# A nanobody against a phage tail fiber

The nanobody covered a largely helical patch on a phage tail fiber from Enterobacteriaceae, where aliphatic and aromatic side chains lay among charged ones. All structures and binding outcomes here were computed, and none was measured.

Target: MMHLKNIVAGNPKTPDQYQLTKKFGVVWLYDEDGKNWYEEQKNFAADTLKVAYDKSNIIVAINKDASKINPEGRSVVELPDITANRRADVSGRWMYYGEREQIIRRFIHRKNCASK

Starting nanobody: QVQLQESGGGLVQAGGSLRLSCAASGRTSSIDAYGWFRQAPGKEREFVAAIYTIFSITKYVDSVKGRFTISRDNSKNTVYLEMNSLKPEDTAVYYCGAVDRLTADIDEPSSYDYWGQGTQVTVSS

Structure prediction before any mutation:
């Protein structure tokens, strides 16, 4: 299963990439290992969930079509399309727990925890 | 190798609607863009609309903006052209094309490596 961590903007690296930026404003996106988000999308399986999570590990996008995900400032992990993973949504109640490679539910009543 | 098959063409009165489909088969995972082109008798094949598979980017020729919509289904194997408010000048054979490399020139027929056999759209006045 693929996992692209901490995706950030970077410069185009080929003439075709430069032209895509020039003509369409494409922002080239690379993970922490320098892998190109757009090229790596071809390596996702069609029938898996692509799950984007932010720096707080909160799930912010879920789609089988990776081209519909905005990965900038986020990480994207490929997970099996099973009931345990399909139950998640983008309400802010769901997190990616990397130590077990799982989606988990979070509690929403955090404002009492922030007081000190 | 990619094969493309268009369907959904036909005869429609001006102001009517049609939905074209382009079914892709073969090594479709390598396709970076799909395009719709059209050709009237005695004319060159002209760009209508294109969609990238890996960006949220579509492009339309000005004459169809607001009337035509290009889209893909979630399987990524079928591309659609929803055509509304059809005019007699939209009469043509419509071709689906595919590009298996990243290019900015998706409005150029010469960029396309694979073509379907076409589907006839006829708009009567």
């Amino acid at each position: 299963m693929m996992h692209l961590k901490n995706i950030v903007a970077g410069n185009p690296k080929t003439p075709d990439q430069y032209q895509l930026t020039k003509k369409f404003g494409v922002v080239w996106l690379y993970d922490e290992d320098g892998k190109n988000w757009y090229e790596e999308q071809k390596n996702f399986a069609a029938d898996t969930l692509k799950v984007a999570y932010d720096k707080s590990n909160i799930i912010v996008a879920i789609n089988k079509d990776a081209s519909k995900i905005n990965p900038e400032g986020r990480s994207v992990v490929e997970l099996p399309d099973i009931t345990a993973n399909r139950r998640a949504d983008v309400s802010g109640r769901w997190m990616y727990y990397g130590e077990r490679e799982q989606i988990i539910r979070r509690f929403i009543h955090r404002k009492n925890c922030a007081s000190k | 190798q990619v094969q493309l098959q268009e369907s959904g063409g036909g005869l429609v009165q001006a102001g009517g609607s049609l939905r074209l489909s382009c079914a892709a088969s073969g090594r479709t995972s390598s396709i970076d863009a799909y395009g719709w082109f059209r050709q009237a008798p005695g004319k060159e094949r002209e760009f209508v609309a294109a969609i990238y598979t890996i960006f949220s980017i579509t492009k339309y020729v000005d004459s169809v903006k607001g009337r035509f919509t290009i889209s893909r289904d979630n399987s990524k194997n079928t591309v659609y052209l929803e055509m509304n408010s059809l005019k007699p000048e939209d009469t043509a054979v419509y071709y689906c094309g595919a590009v298996d490399r990243l290019t900015a020139d998706i409005d150029e027929p010469s960029s396309y490596d694979y073509w379907g056999q076409g589907t006839q759209v006829t708009v009567s006045s």

Numbering runs sequentially along each chain rather than by an antibody scheme. At the outset, CDR2 lay across the target's Leu20, Phe24, Val26, Trp28, Tyr38 and Gln41. CDR3 met Gln19, Leu20 and Lys23, and CDR1 reached Lys42. Each mutant was made from, and compared with, the best design so far, called the parent.

## The Lys42 edge and its surroundings

Asp32→Tyr replaced a CDR1 residue that formed a salt bridge with the target's Lys42. The mutant beat its parent on predicted affinity and was carried forward. The tyrosine lay against Lys42 and hydrogen-bonded to Glu39, while the binder's Ser29 gained a backbone hydrogen bond to Lys42. Covering the lysine's aliphatic stem may have been worth more than an exposed ion pair.

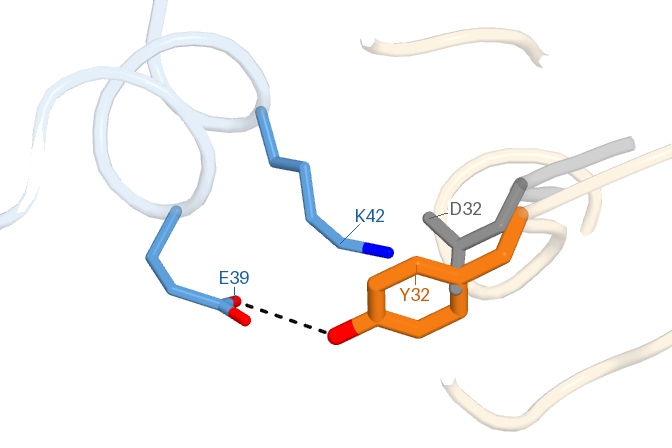
Asp32→Tyr beside Glu39 and Lys42, with the old side chain gray, the new one orange and target residues blue. In every panel, a dashed line is a polar contact in that particular model; the description keeps to bonds found in a majority of the models.

Ser30→Met + Tyr52→Ser + Leu102→Val touched all three CDRs. Ser30 had grazed the target's Lys42, Tyr52 had rested on Leu20 and Phe24, and Leu102 on Leu20. Predicted binding strength fell sharply, and the mutant could not be placed reliably. Shrinking both side chains over Leu20 plausibly removed hydrophobic contact, though no single change could be blamed.

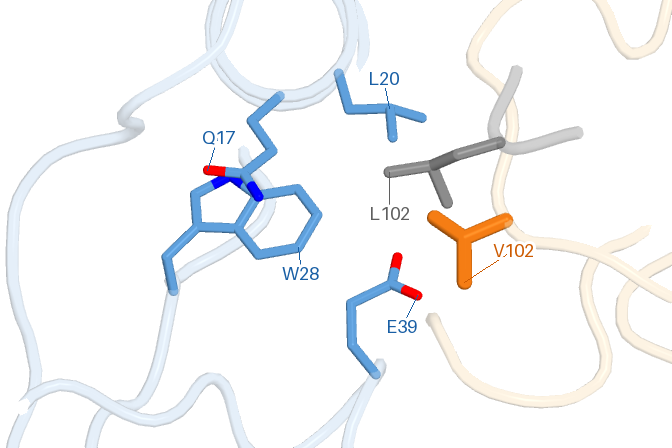
Leu102→Val with the target's Gln17, Leu20, Trp28 and Glu39.

Ile54→Val shortened a CDR2 residue that contacted the target's Tyr38 and made a backbone hydrogen bond to Gln41. The result was a better predicted binder, which became the parent. Valine kept those interactions and also nestled against Gln41 and Lys42. The binder's Thr53 gained a hydrogen bond to Lys42, although Tyr32 lost its bond to Glu39. The smaller side chain probably let the loop settle closer.

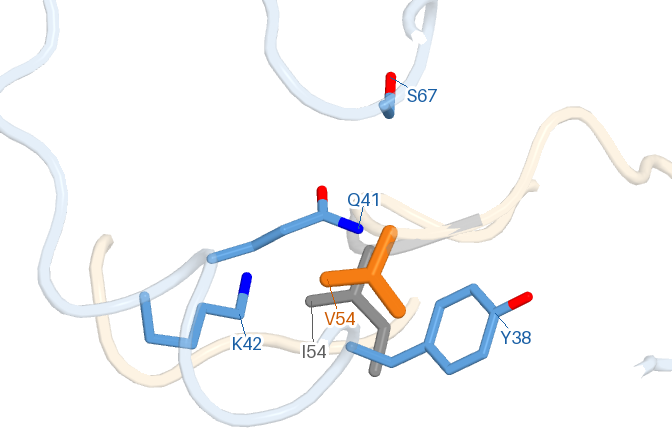
Ile54→Val among the target's Tyr38, Gln41, Lys42 and Ser67.

Phe55→Trp enlarged the neighboring ring, which sat against the target's Leu20, Val26 and Tyr38. In the modelled complex, this mutant bound less favorably than the parent. The indole additionally reached Trp28, but Val54 lost its backbone hydrogen bond to Gln41, and the binder's Asp105 came close to the like-charged Asp16. The extra bulk seemed to shift the binder on the surface.

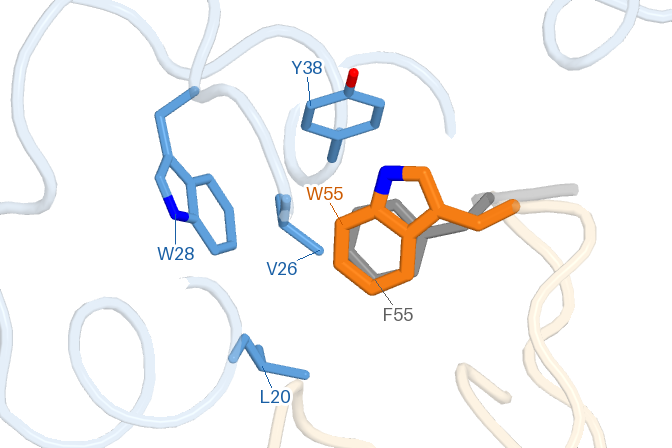
Phe55→Trp with the target's Leu20, Val26, Trp28 and Tyr38.

## Around Glu39 and Lys68

In Ser29→Ala + Tyr32→Arg + Ser56→Phe, Ser29 had only brushed the target's Lys42, Tyr32 had leaned on it, and Ser56 had skimmed Ser67. Computed affinity improved, making this the new parent. Ala29 remained peripheral, and Phe56 lay against Lys68. Arg32 formed a salt bridge with Glu39 and hydrogen-bonded to its backbone, while resting on Lys42 despite their like charges.

Elsewhere, the framework's Asn74 gained a hydrogen bond to the target's Asp65. Ile31 and Thr53 lost theirs to Lys42, and Phe55 left Leu20. This mutant alone could not apportion the credit.

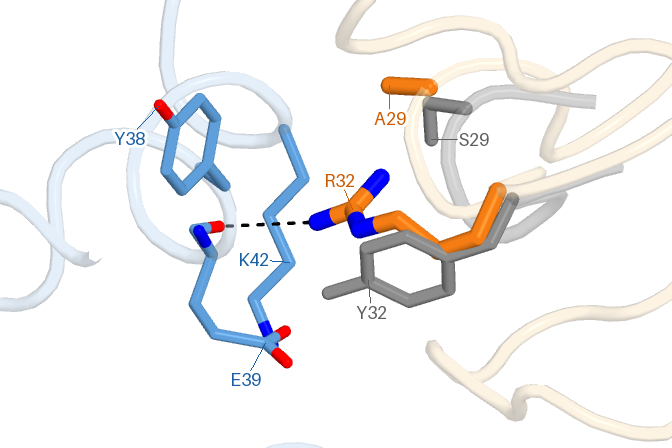
Tyr32→Arg and Ser29→Ala near the target's Tyr38, Glu39 and Lys42.

Arg32→Asp restored the starting residue in place of the arginine that engaged the target's Glu39 and Lys42. The mutant lost to the parent on predicted affinity. Aspartate recovered its salt bridge with Lys42 but gave up Glu39. Having now trailed both tyrosine and arginine, it was probably too short to cover Lys42, and its charge was ill suited to the nearby glutamate.

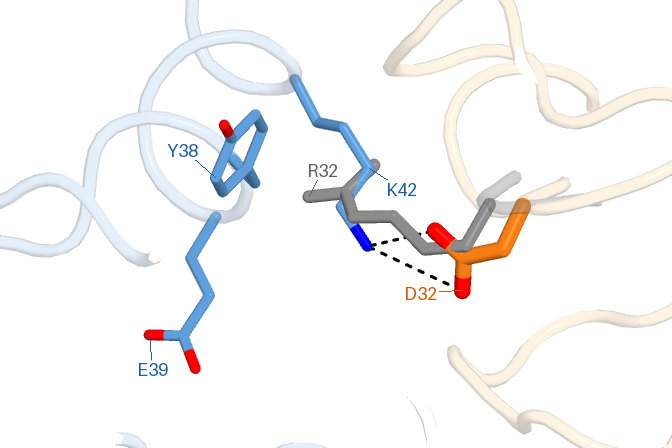
Arg32→Asp with the target's Tyr38, Glu39 and Lys42.

## CDR2 over Phe24

Thr58→Ser removed a methyl group from a binder residue at the very fringe of the target's Phe24. Predicted binding strength held about level, and the parent was retained. Serine made no lasting contact, suggesting that the threonine had contributed little.

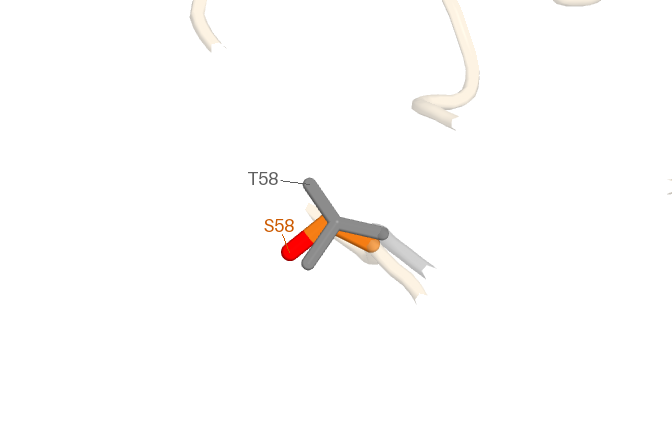
Thr58→Ser, with no target residue close enough to draw.

Tyr52→Phe took the hydroxyl off the ring that lay on the target's Leu20 and Phe24. There was no appreciable change in predicted binding, so tyrosine stayed. Phenylalanine covered the same residues, and the binder's Ile106 also came against Phe24. The ring apparently did the work here without needing the hydroxyl.

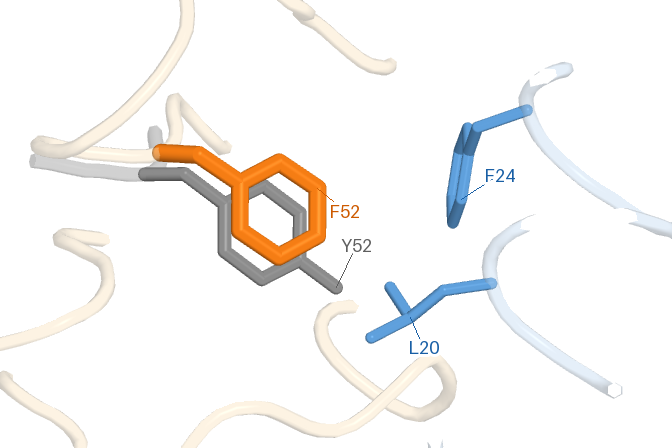
Tyr52→Phe against the target's Leu20 and Phe24.

Ile57→Lys put a charge where a branched hydrocarbon had rested on the target's Phe24. As modelled, the mutant bound far less favorably than the parent. Lysine still touched Phe24 and even hydrogen-bonded to its backbone, but the framework's Arg72 lost its salt bridge with Asp65 and its hydrogen bond to Ser67. A long, charged chain on this nonpolar patch may have been costly to desolvate and may have pulled the framework away.

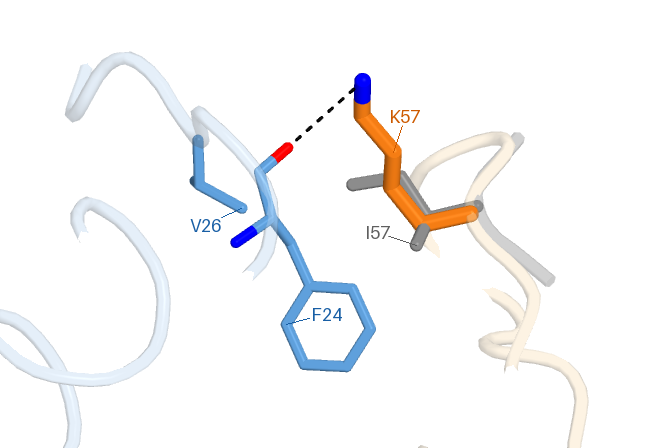
Ile57→Lys beside the target's Phe24 and Val26.

## The loops around Leu20, Trp28 and Tyr38

Val54→His + Leu102→Asn + Ala104→Gln exchanged small or aliphatic side chains for polar ones. Val54 had met the target's Tyr38 and Gln41, Leu102 by now rested on Trp28, and Ala104 was tucked against Gln19, Leu20 and Lys23. Computed affinity declined steeply, with no dependable binding mode. Crowding at 54 or 104 and lost hydrophobic contact at 102 were all plausible causes, but they could not be separated.

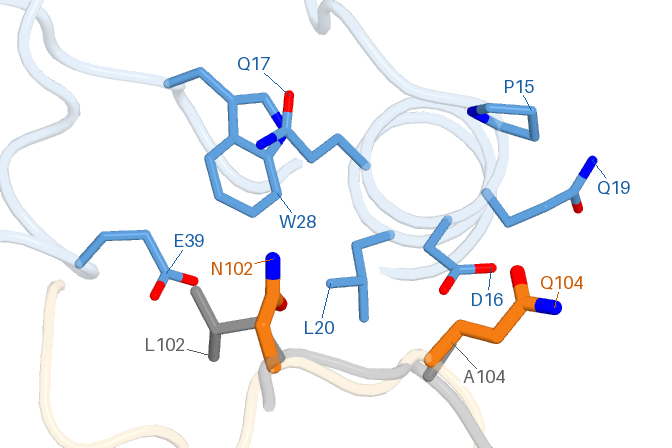
Ala104→Gln and Leu102→Asn near target residues including Gln19, Leu20 and Trp28.

Ser30→Ala + Phe55→Asp + Arg101→Tyr again spanned the three CDRs. Ser30 had no persistent partner, Phe55 sat on the target's Val26 and Tyr38, and Arg101 just reached Asp16. The mutant fell far behind the parent on predicted affinity, and its position on the target was uncertain. A carboxylate in place of a ring on hydrophobic surface was the likeliest cause, though that change was not tested alone.

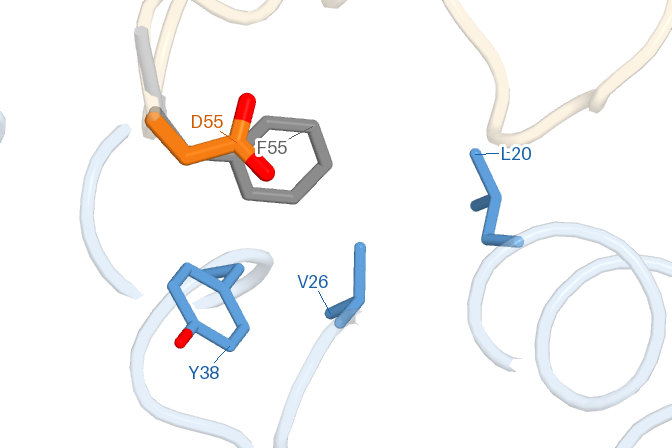
Phe55→Asp laid onto the parent's pose, with the target's Leu20, Val26 and Tyr38.

## Along the rim

Val99→Leu lengthened a CDR3 residue that had no sustained contact with the target. Predicted binding strength stayed much the same, and the change was not kept. Leucine also remained clear of the target, which presumably explained the indifference.

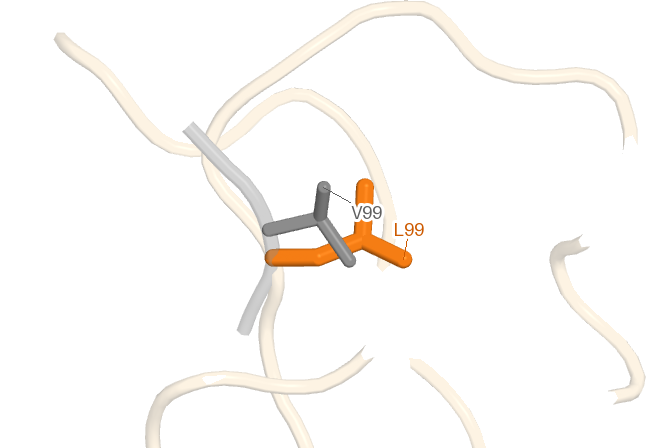
Val99→Leu, with no target residue near enough to be shown.

Phe56→Ser returned the binder residue lying against the target's Lys68 to its starting identity. This gave a worse predicted binder. Serine found no stable partner, and although Phe55 regained Leu20, the Arg32–Glu39 and Arg72–Asp65 salt bridges disappeared, as did Val54's backbone bond to Gln41. The reversion showed that Phe56 helped in its own right, perhaps by steadying the pose as well as covering the lysine.

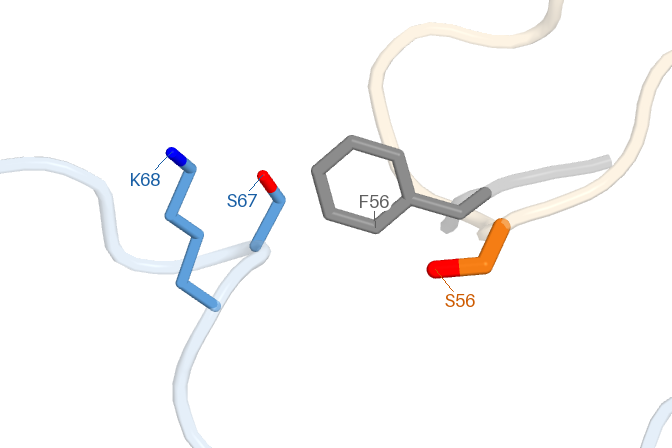
Phe56→Ser beside the target's Ser67 and Lys68.

Ser30→Glu added a negative charge at a CDR1 position with no regular target partner. In the model, the mutant bound about as favorably as the parent, which stayed in place. Glutamate only grazed the target's Lys42 and was probably too exposed to profit from the opposite charge.

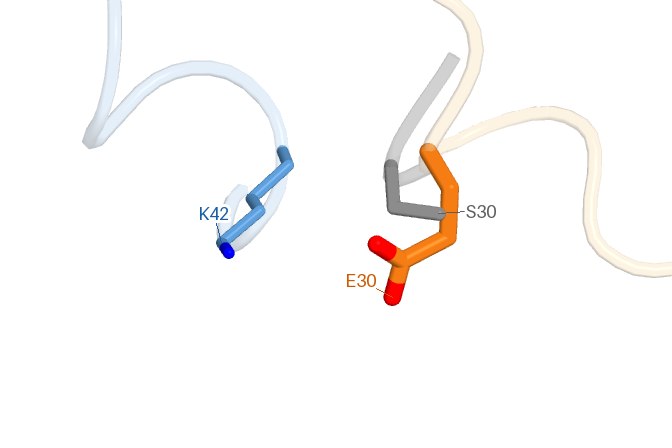
Ser30→Glu near the target's Lys42.

## The aliphatic contacts on Trp28 and Phe24

Leu102→Lys replaced the CDR3 leucine that rested on the target's Trp28. Computed affinity dropped heavily, and no trustworthy pose emerged. Every mutant that altered Leu102 had fared badly, but this one isolated the position. The site seemed to need leucine's nonpolar bulk, and acidic target residues nearby evidently did not compensate for introducing a charge.

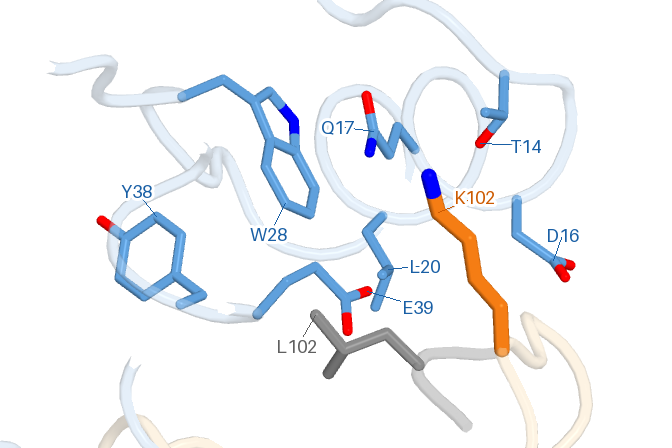
Leu102→Lys laid onto the parent's pose, with target residues including Asp16, Leu20, Trp28 and Glu39.

Ile57→Val trimmed the binder side chain on the target's Phe24. The mutant roughly tied with the parent on predicted affinity, and isoleucine was retained. Valine preserved the contact. Set beside the lysine result, this suggested that compact, nonpolar character mattered more here than exact size.

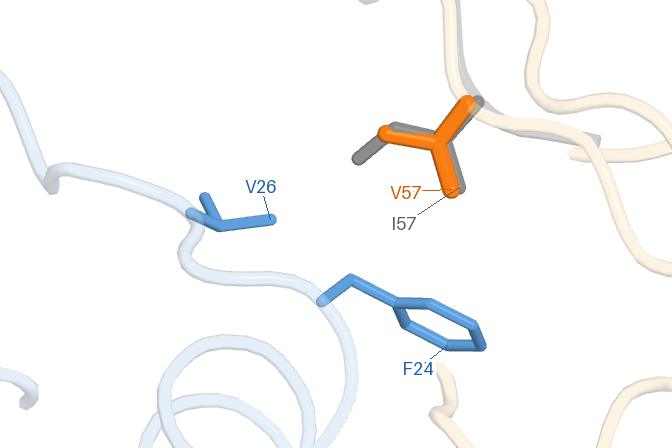
Ile57→Val with the target's Phe24 and Val26.

## What the surface favored

The best design carried Ser29→Ala + Asp32→Arg + Ile54→Val + Ser56→Phe. It was predicted to bind far better than the starting nanobody, with a confidently modelled interface.

Final nanobody: QVQLQESGGGLVQAGGSLRLSCAASGRTASIRAYGWFRQAPGKEREFVAAIYTVFFITKYVDSVKGRFTISRDNSKNTVYLEMNSLKPEDTAVYYCGAVDRLTADIDEPSSYDYWGQGTQVTVSS

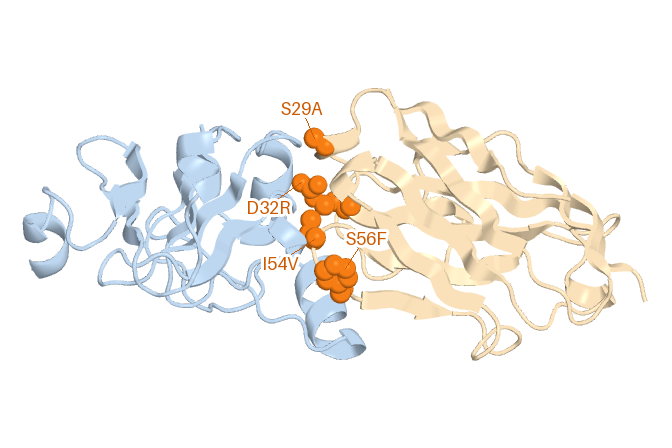
The whole final complex, with the target pale blue, the binder pale orange and the side chains that differ from the start as orange spheres.

The predictions favored a nonpolar center of well-matched size. That meant a tyrosine or phenylalanine at binder position 52 over the target's Leu20 and Phe24, and isoleucine or valine at 57 on Phe24. It also meant valine at 54 beside Tyr38 and Gln41, phenylalanine at 55 on Val26 and Tyr38, and leucine at 102 on Trp28.

At the edges, they favored arginine at 32, reaching Glu39 while lying along Lys42, and phenylalanine at 56 against Lys68. Ala104 on the Gln19–Lys23 helix, Asp105 paired with Lys23, and the framework's Arg72 and Asn74 at Asp65 completed the interface, though none was varied alone. Single changes at 30, 58 and 99 made little difference.

The predictions argued against lysine at 57 or 102, tryptophan and probably aspartate at 55, serine at 56, and aspartate at 32, even with its salt bridge to Lys42.